Engineer: What is the target, and where does the binder sit on it?

Analyst: It is a DUF2508 domain-containing protein from Clostridiaceae, a family named for its unknown function. The site is mostly helical. It mixes greasy residues such as I6, L7, V10, F41 and I54 with basic ones such as R3, K13 and K31 and acidic ones such as E28, D35 and E57. Every structure and outcome here is computed, not measured, so experiments may show different effects on binding.

Engineer: These are the sequences, the target first.
Target: MDRRLILDVVFEKIQYTNEQKEIMYAIEDAKEEWDSANSMFQLVKDPQLIDYAIHKENAAKSKYLFYLAKAKELGICMNLGYTIEKG
Starting minibinder, 92 residues: SSDVDLLESILDEIEEMDLDDQEFLGMVAANVTAYVAKNYSGPRARRLVRRGRRLIRRIRRDIRRARRSGSSSWRGYYERKYGKKYRRLYNQ

Co-folded model of the target and the binder:
């Protein structure tokens, strides 16, 4: 499935703050970068390009983990707009 | 309803996705499951909530399993994942 489609549908039904949406899109961007680097690693044979692909994947994974940690801090699972009538 | 159908397809797709993305996907699945539980009733909605909860438990179990067998080293991770190709880089 297109990961953008998943988020678009989720955001249509479930309310998030603009900051939360930005973080979730950033996670998606990092995952796309990660997948792209992994695809490059699978295709290239030049040792220097292999090294480059590994560094790109490592950077993308670090970005993904950073934004995932920010998502947890913002309580995306615990602070959902559709459920924020204190009860 | 068409909303419940769409949310069901999201959970189906998450269930098929890669393990390396499971923490984020688990958060999304939990949000979708909670939304259905809050906003819909009836046998179809209850069935979907049960599926969502099972999916979340599976994801948690898989994460725990990965942690028990995983390496804390990025070098170890790449050696396991790419083996021969990674070793070629080290050997020039």
């Amino acid at each position: 499935m297109d990961r953008r489609l998943i988020l678009d549908v989720v955001f249509e039904k479930i309310q998030y703050t603009n900051e939360q949406k930005e973080i979730m899109y950033a996670i998606e961007d990092a995952k796309e970068e990660w997948d792209s680097a992994n695809s490059m690693f699978q295709l290239v044979k030049d040792p220097q390009l292999i090294d480059y692909a590994i560094h790109k994947e490592n950077a993308a994974k670090s970005k993904y983990l950073f934004y995932l940690a920010k998502a947890k801090e913002l309580g995306i699972c615990m602070n959902l707009g559709y459920t924020i009538e204190k009860g | 309803s068409s909303d419940v159908d769409l949310l069901e397809s999201i959970l189906d797709e998450i269930e098929e996705m890669d393990l390396d993305d499971q923490e984020f996907l688990g958060m999304v699945a939990a949000n979708v499951t909670a939304y259905v539980a809050k906003n819909y009733s009836g046998p179809r909605a209850r069935r979907l909530v049960r599926r969502g909860r099972r999916l979340i438990r599976r994801i948690r179990r898989d994460i725990r399993r990965a942690r028990r067998s995983g390496s804390s080293s990025w070098r170890g991770y790449y050696e396991r994942k790419y083996g021969k190709k990674y070793r070629r880089l080290y050997n020039q």

Engineer: The first candidate has one change, Y35->R, on the binder's second helix. How does it fare?

Analyst: It is computed to be favorable and becomes the best design so far. The binder's Y35 packs on the target's K13 and I14. R35 keeps both contacts and adds a hydrogen bond to the backbone of K13. A likely reason is that arginine is long and polar enough to add that bond without giving up the packing.

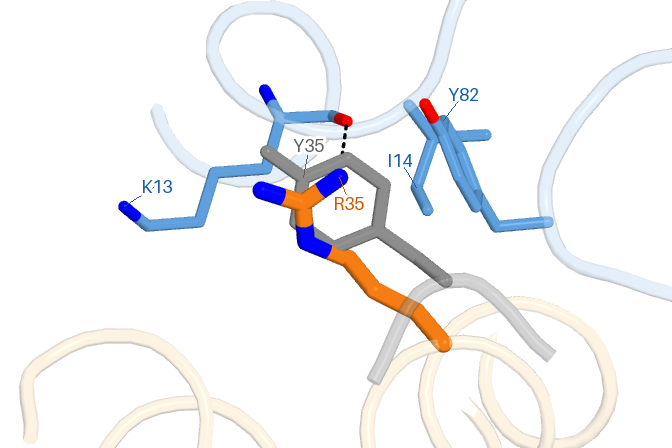
Close-up of Y35->R, with the old side chain gray, the new one orange and the target's K13, I14 and Y82 in blue. In every panel, a dashed line is a polar contact in that particular model; the text counts only contacts that most of the models share.

Engineer: Next, three changes together on helix 2: N31->V, R35->V and K38->M. Do greasier side chains help?

Analyst: The set is predicted to be severely damaging, so it is dropped. In the best design so far, N31 hydrogen-bonds to the target's Y16 and to the backbone of I76 and M78, while R35 holds the backbone of K13. K38 has no lasting contact. The model gives the triple variant no reliable placement on the target. Valine's side chain cannot hydrogen-bond, which may be part of the problem, but the three changes can't be separated.

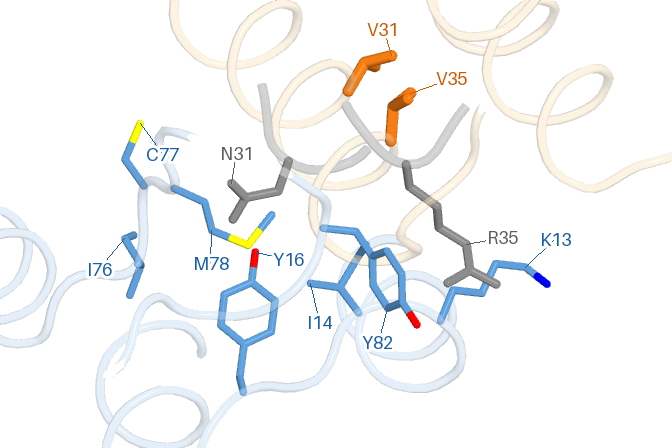
Close-up of N31->V and R35->V, laid onto the earlier design's pose, with the target's K13, I14, Y16, I76, C77, M78 and Y82.

Engineer: What about milder swaps at two of those positions, N31->Q and R35->K, along with Y77->R on helix 4?

Analyst: This candidate is predicted to bind worse and is not kept. Q31 still bonds to Y16 and the backbone of I76, but loses M78. K35 keeps its bond to K13's backbone but not the packing on K13 and I14. Y77 packs on the target's K61, whereas R77 puts a second positive charge beside it. That repulsion may contribute, though the set doesn't show which change matters most.

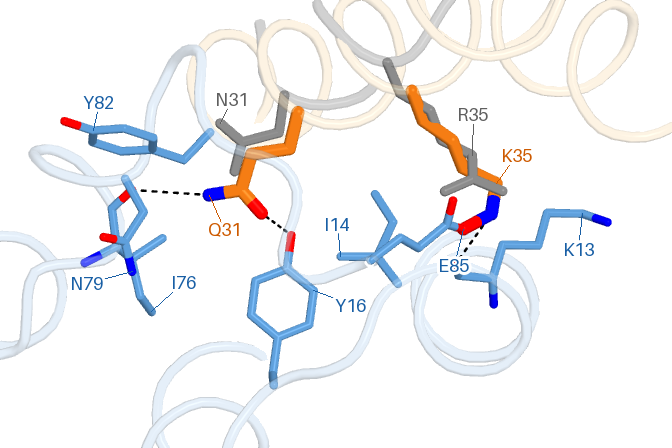
Close-up of N31->Q and R35->K, with the target's K13, I14, Y16, I76, N79, Y82 and E85.

Engineer: Now a single change, L25->R, also on helix 2.

Analyst: The calculation strongly disfavors it, and the best design so far stands. L25 packs on the target's R3. With R25, the model no longer finds a dependable pose. One plausible reason is that a positive charge is poorly suited to a spot beside R3.

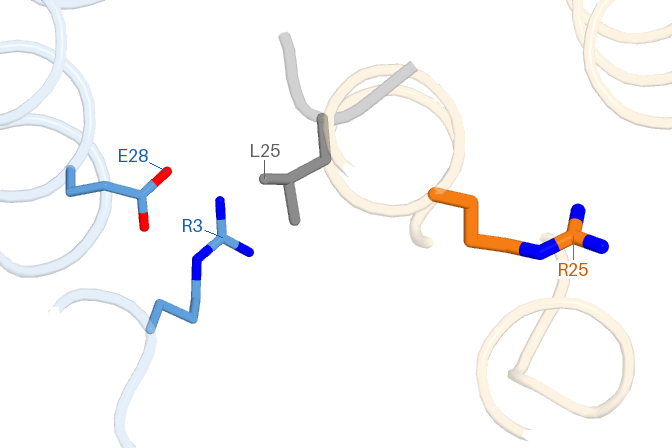
Close-up of L25->R, laid onto the earlier design's pose, with the target's R3 and E28.

Engineer: The next candidate combines M17->D, in the loop before helix 2, with D21->E and R35->W on the helix itself.

Analyst: It is predicted to be damaging, and none of it is carried forward. D17 trades packing on R3 for salt bridges with R3 and K31. E21 keeps a salt bridge with K31 but loses the one D21 makes with R3. W35 makes only slight contact with K13 and I14, and R35's bond to K13's backbone is gone. Tryptophan can't make all the polar contacts arginine can, which may outweigh the new salt bridges, but the changes came together.

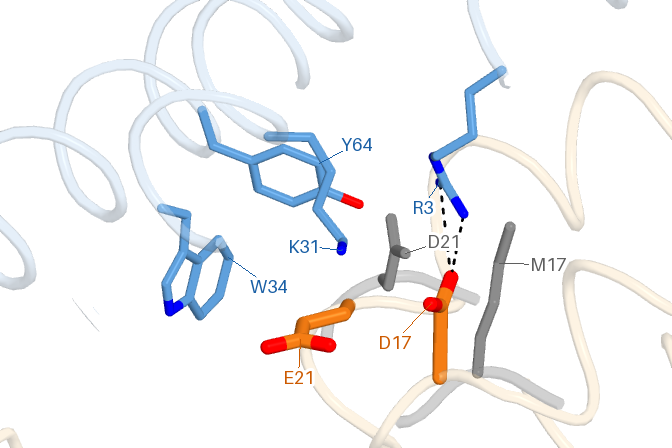
Close-up of M17->D and D21->E, with the target's R3, K31, W34 and Y64.

Engineer: Back to position 25, this time with L25->W.

Analyst: This one is predicted to be advantageous and becomes the best design so far. Where L25 packs on R3 alone, W25 packs on R3, I6, L7 and E28, and also hydrogen-bonds to E28. The broad aromatic ring probably covers more of this mostly greasy patch than leucine can.

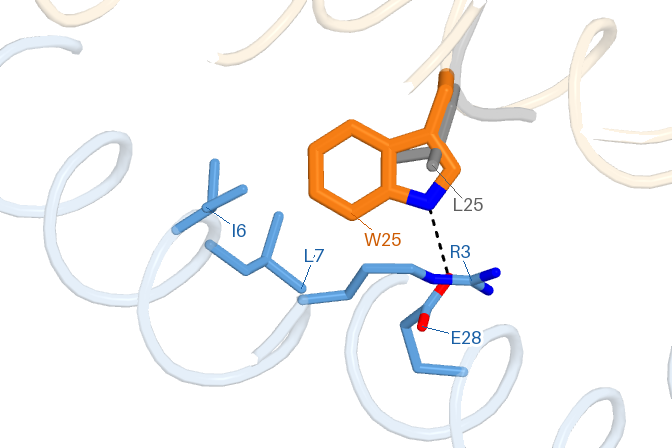
Close-up of L25->W, with the target's R3, I6, L7 and E28.

Engineer: N31->R comes next, on its own.

Analyst: It is predicted to bind worse, so N31 stays. N31's hydrogen bonds to Y16 and to the backbone of I76 both disappear, and R31 packs on I14 and Y16 instead. The new packing apparently doesn't make up for the lost polar contacts.

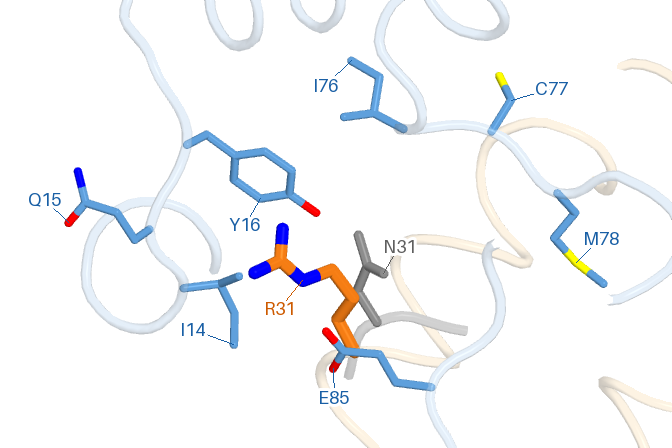
Close-up of N31->R, with the target's I14, Q15, Y16, I76, C77, M78 and E85.

Engineer: Here are three changes spread over three helices: D20->N on helix 2, R67->E on helix 3 and Y78->F on helix 4.

Analyst: Together they are predicted to be tolerated, with no real change, and they are not carried forward. N20 keeps D20's packing on W34, and its backbone still bonds to Y64. R67 sits near the target's K72, a like charge, and E67 makes no lasting contact. F78 gives up Y78's bonds to the backbone of I54 and N58 but still packs on both residues. That retained packing may soften the loss.

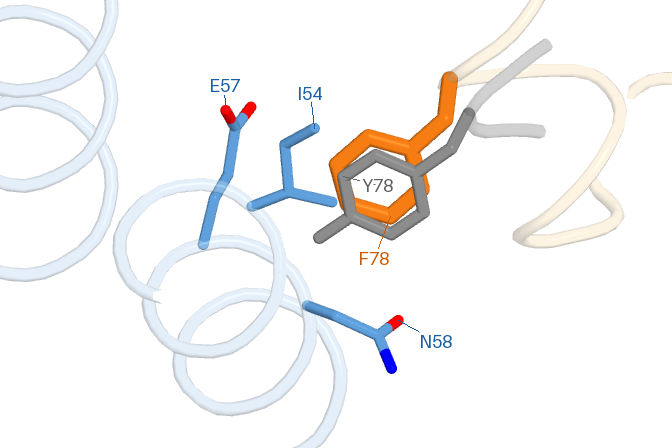
Close-up of Y78->F, with the target's I54, E57 and N58.

Engineer: What does V28->I do, in the middle of helix 2?

Analyst: The calculation neither favors nor disfavors it, and V28 remains. V28 packs on V10, and I28 packs on V10 and M24. The slightly larger side chain finds one more greasy neighbor, but the contacts don't show why that brings no predicted gain.

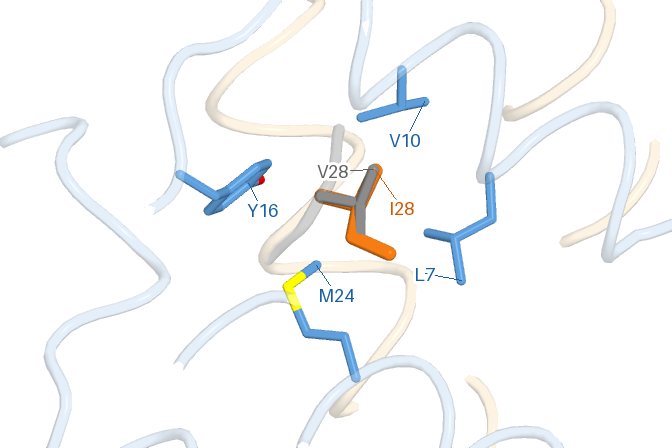
Close-up of V28->I, with the target's L7, V10, Y16 and M24.

Engineer: Three changes on helix 5 follow: K85->L, Y86->D and Y90->L.

Analyst: The set is computed to be neutral and is left out. K85 bonds to the backbone of F41 and packs on it, Y86 packs on I54, and Y90 bonds to D51 and packs on D51 and I54. None of the replacements keeps a lasting contact. Losing so much without a predicted penalty isn't explained by the contacts.

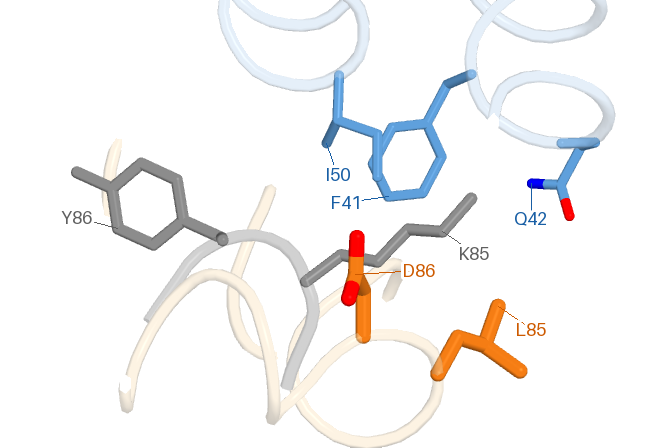
Close-up of K85->L and Y86->D, the old binder laid onto the new pose, with the target's F41, Q42 and I50.

Engineer: And W74->R, on helix 4?

Analyst: It is predicted to be tolerated, no better and no worse, so W74 stays. W74 packs on I54 and N58. R74 loses I54 but still packs on N58 and adds a hydrogen bond to it. The polar gain may roughly offset the lost greasy contact.

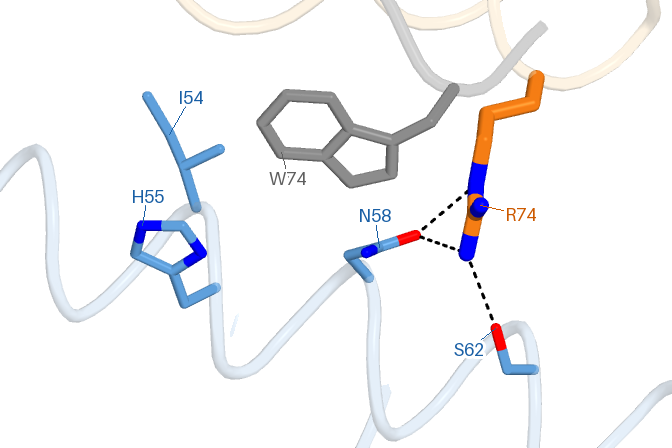
Close-up of W74->R, with the target's I54, H55, N58 and S62.

Engineer: Next is S9->I on helix 1, with D20->E and D21->S on helix 2.

Analyst: The trio is predicted to bind better and becomes the best design so far. S9 packs on M1, while I9 packs on M1 and I6. E20 keeps D20's contacts with W34 and Y64. D21 has salt bridges with R3 and K31 but lies close to the acidic E28 and D35; S21 keeps only a hydrogen bond to R3. Relief from that like charge may help, as may I9's extra packing, but the set can't divide the credit.

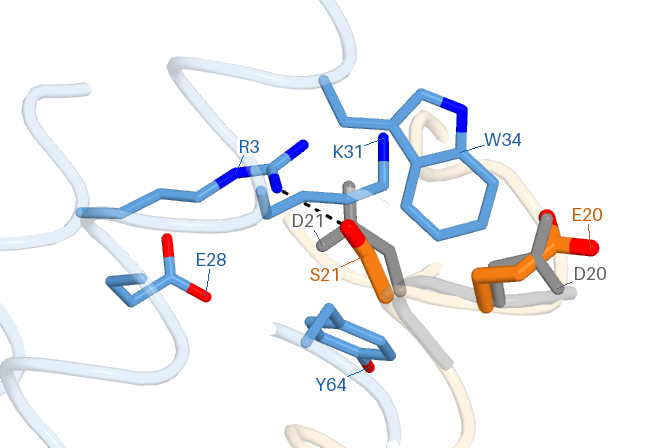
Close-up of D20->E and D21->S, with the target's R3, E28, K31, W34 and Y64.

Engineer: Does E20 itself matter? The test is E20->A.

Analyst: The change is computed to be neutral, and E20 is kept. A20 still packs on W34, adds packing on Y64, and keeps the backbone bond to Y64. That bond doesn't depend on the side chain, which fits the lack of effect.

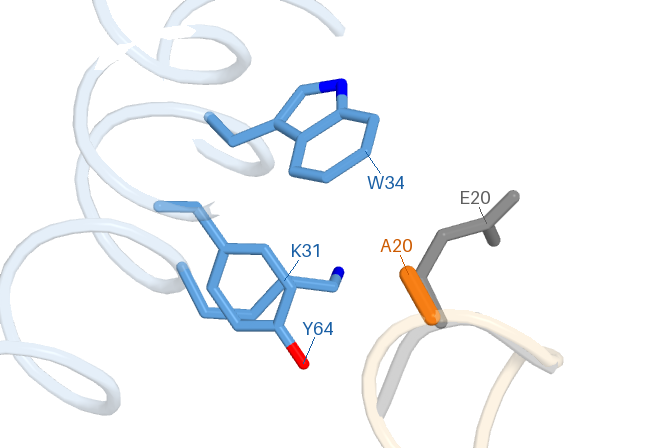
Close-up of E20->A, with the target's K31, W34 and Y64.

Engineer: Position 74 again, now W74->H.

Analyst: There is no meaningful predicted difference, and W74 stays. W74 packs on N58, while H74 makes only faint contact with I54 and N58. The smaller ring reaches less, yet the prediction hardly responds, so this contact seems to contribute little.

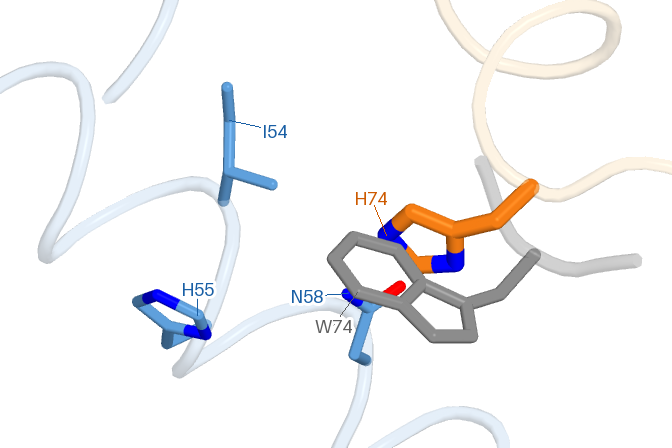
Close-up of W74->H, with the target's I54, H55 and N58.

Engineer: R35->K, this time alone?

Analyst: It is predicted to be tolerated without gain, so R35 remains. K35 keeps the hydrogen bond to K13's backbone and the packing on I14, loses the packing on K13, and gains packing on E85. Lysine is also long and positively charged, which probably lets it stand in for arginine.

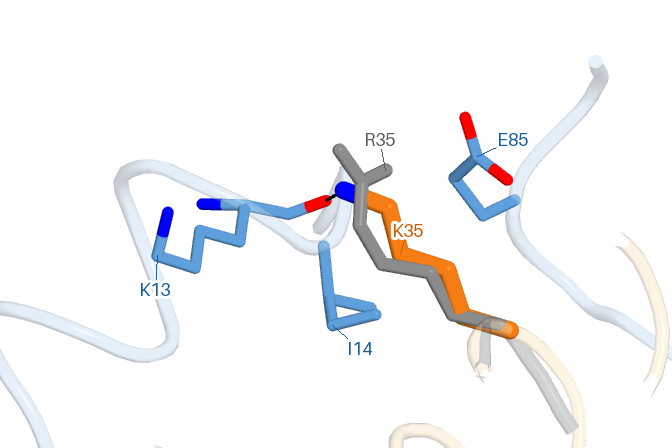
Close-up of R35->K, with the target's K13, I14 and E85.

Engineer: Then R53->Q and R67->G on helix 3, with Y82->F on helix 4.

Analyst: The calculation sees no real change, and the set is not adopted. R53 makes only marginal contact with I84 and G87, and Q53 makes none that lasts. G67 removes the like charge near K72. F82 loses Y82's hydrogen bond to N38 but still packs on F41, and on Q42 too. Keeping the aromatic ring may be enough here.

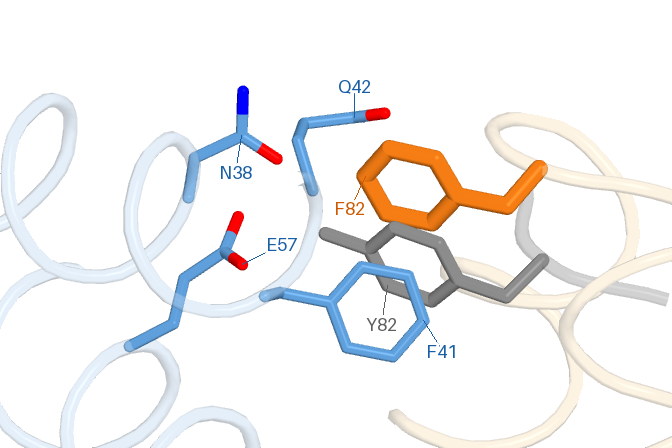
Close-up of Y82->F, with the target's N38, F41, Q42 and E57.

Engineer: This candidate has S2->Y on helix 1, W25->H on helix 2 and R60->Y on helix 3.

Analyst: It is predicted to bind far worse and is rejected. Y2 swaps S2's hydrogen bond to K13 for packing on V9 and K13, and Y60 gains packing on L80 and I84. H25 keeps the bond to E28 but loses W25's packing on R3, I6 and L7. Histidine is smaller and more polar than tryptophan, a likely factor, though the three changes aren't separated.

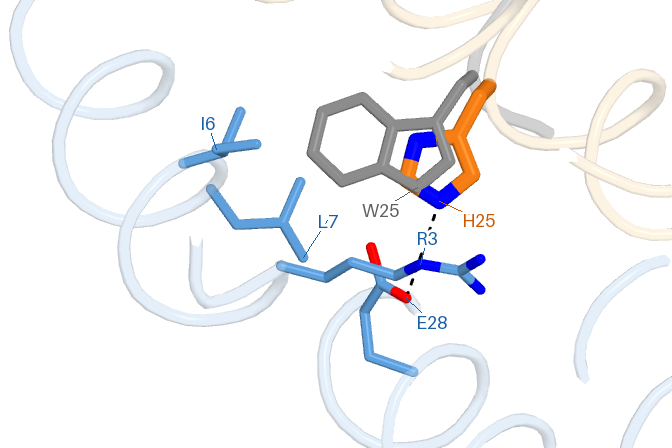
Close-up of W25->H, with the target's R3, I6, L7 and E28.

Engineer: Which design ends up as the overall best?

Analyst: The one carrying Y35->R, L25->W, S9->I, D20->E and D21->S. It is predicted to bind far better than the starting design.
Final design: SSDVDLLEIILDEIEEMDLESQEFWGMVAANVTARVAKNYSGPRARRLVRRGRRLIRRIRRDIRRARRSGSSSWRGYYERKYGKKYRRLYNQ

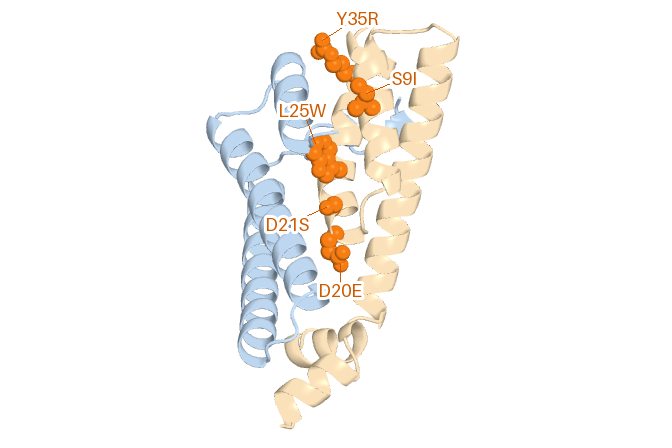
The whole final complex, target in pale blue and binder in pale orange, with the side chains that differ from the start as orange spheres.

Engineer: So what does this target want from a binder?

Analyst: The predictions favor a second helix that carries most of the interface. Position 25 wants a broad aromatic side chain over R3, I6 and L7: tryptophan improves on leucine, arginine fails badly, and histidine appears in a set that fails badly. Position 31 wants asparagine, which reaches Y16 and the backbone of I76. Arginine is worse there, and glutamine and valine appear only in losing sets. Position 35 wants a long, basic side chain that bonds to K13's backbone. Arginine beats tyrosine and lysine matches arginine, while valine and tryptophan appear only in losing sets.

Around these, I9 and S21 are reasonable choices near M1, I6 and R3, but they are supported only as part of a set. Position 20 looks permissive, as does position 74, and V28 gains nothing from extra size. Phenylalanine at 78 or 82 and the helix 5 replacements are tolerated within their sets, so those contacts look less critical. The main things to avoid are a positive charge at position 25 and the loss of the polar contacts made by N31 and R35.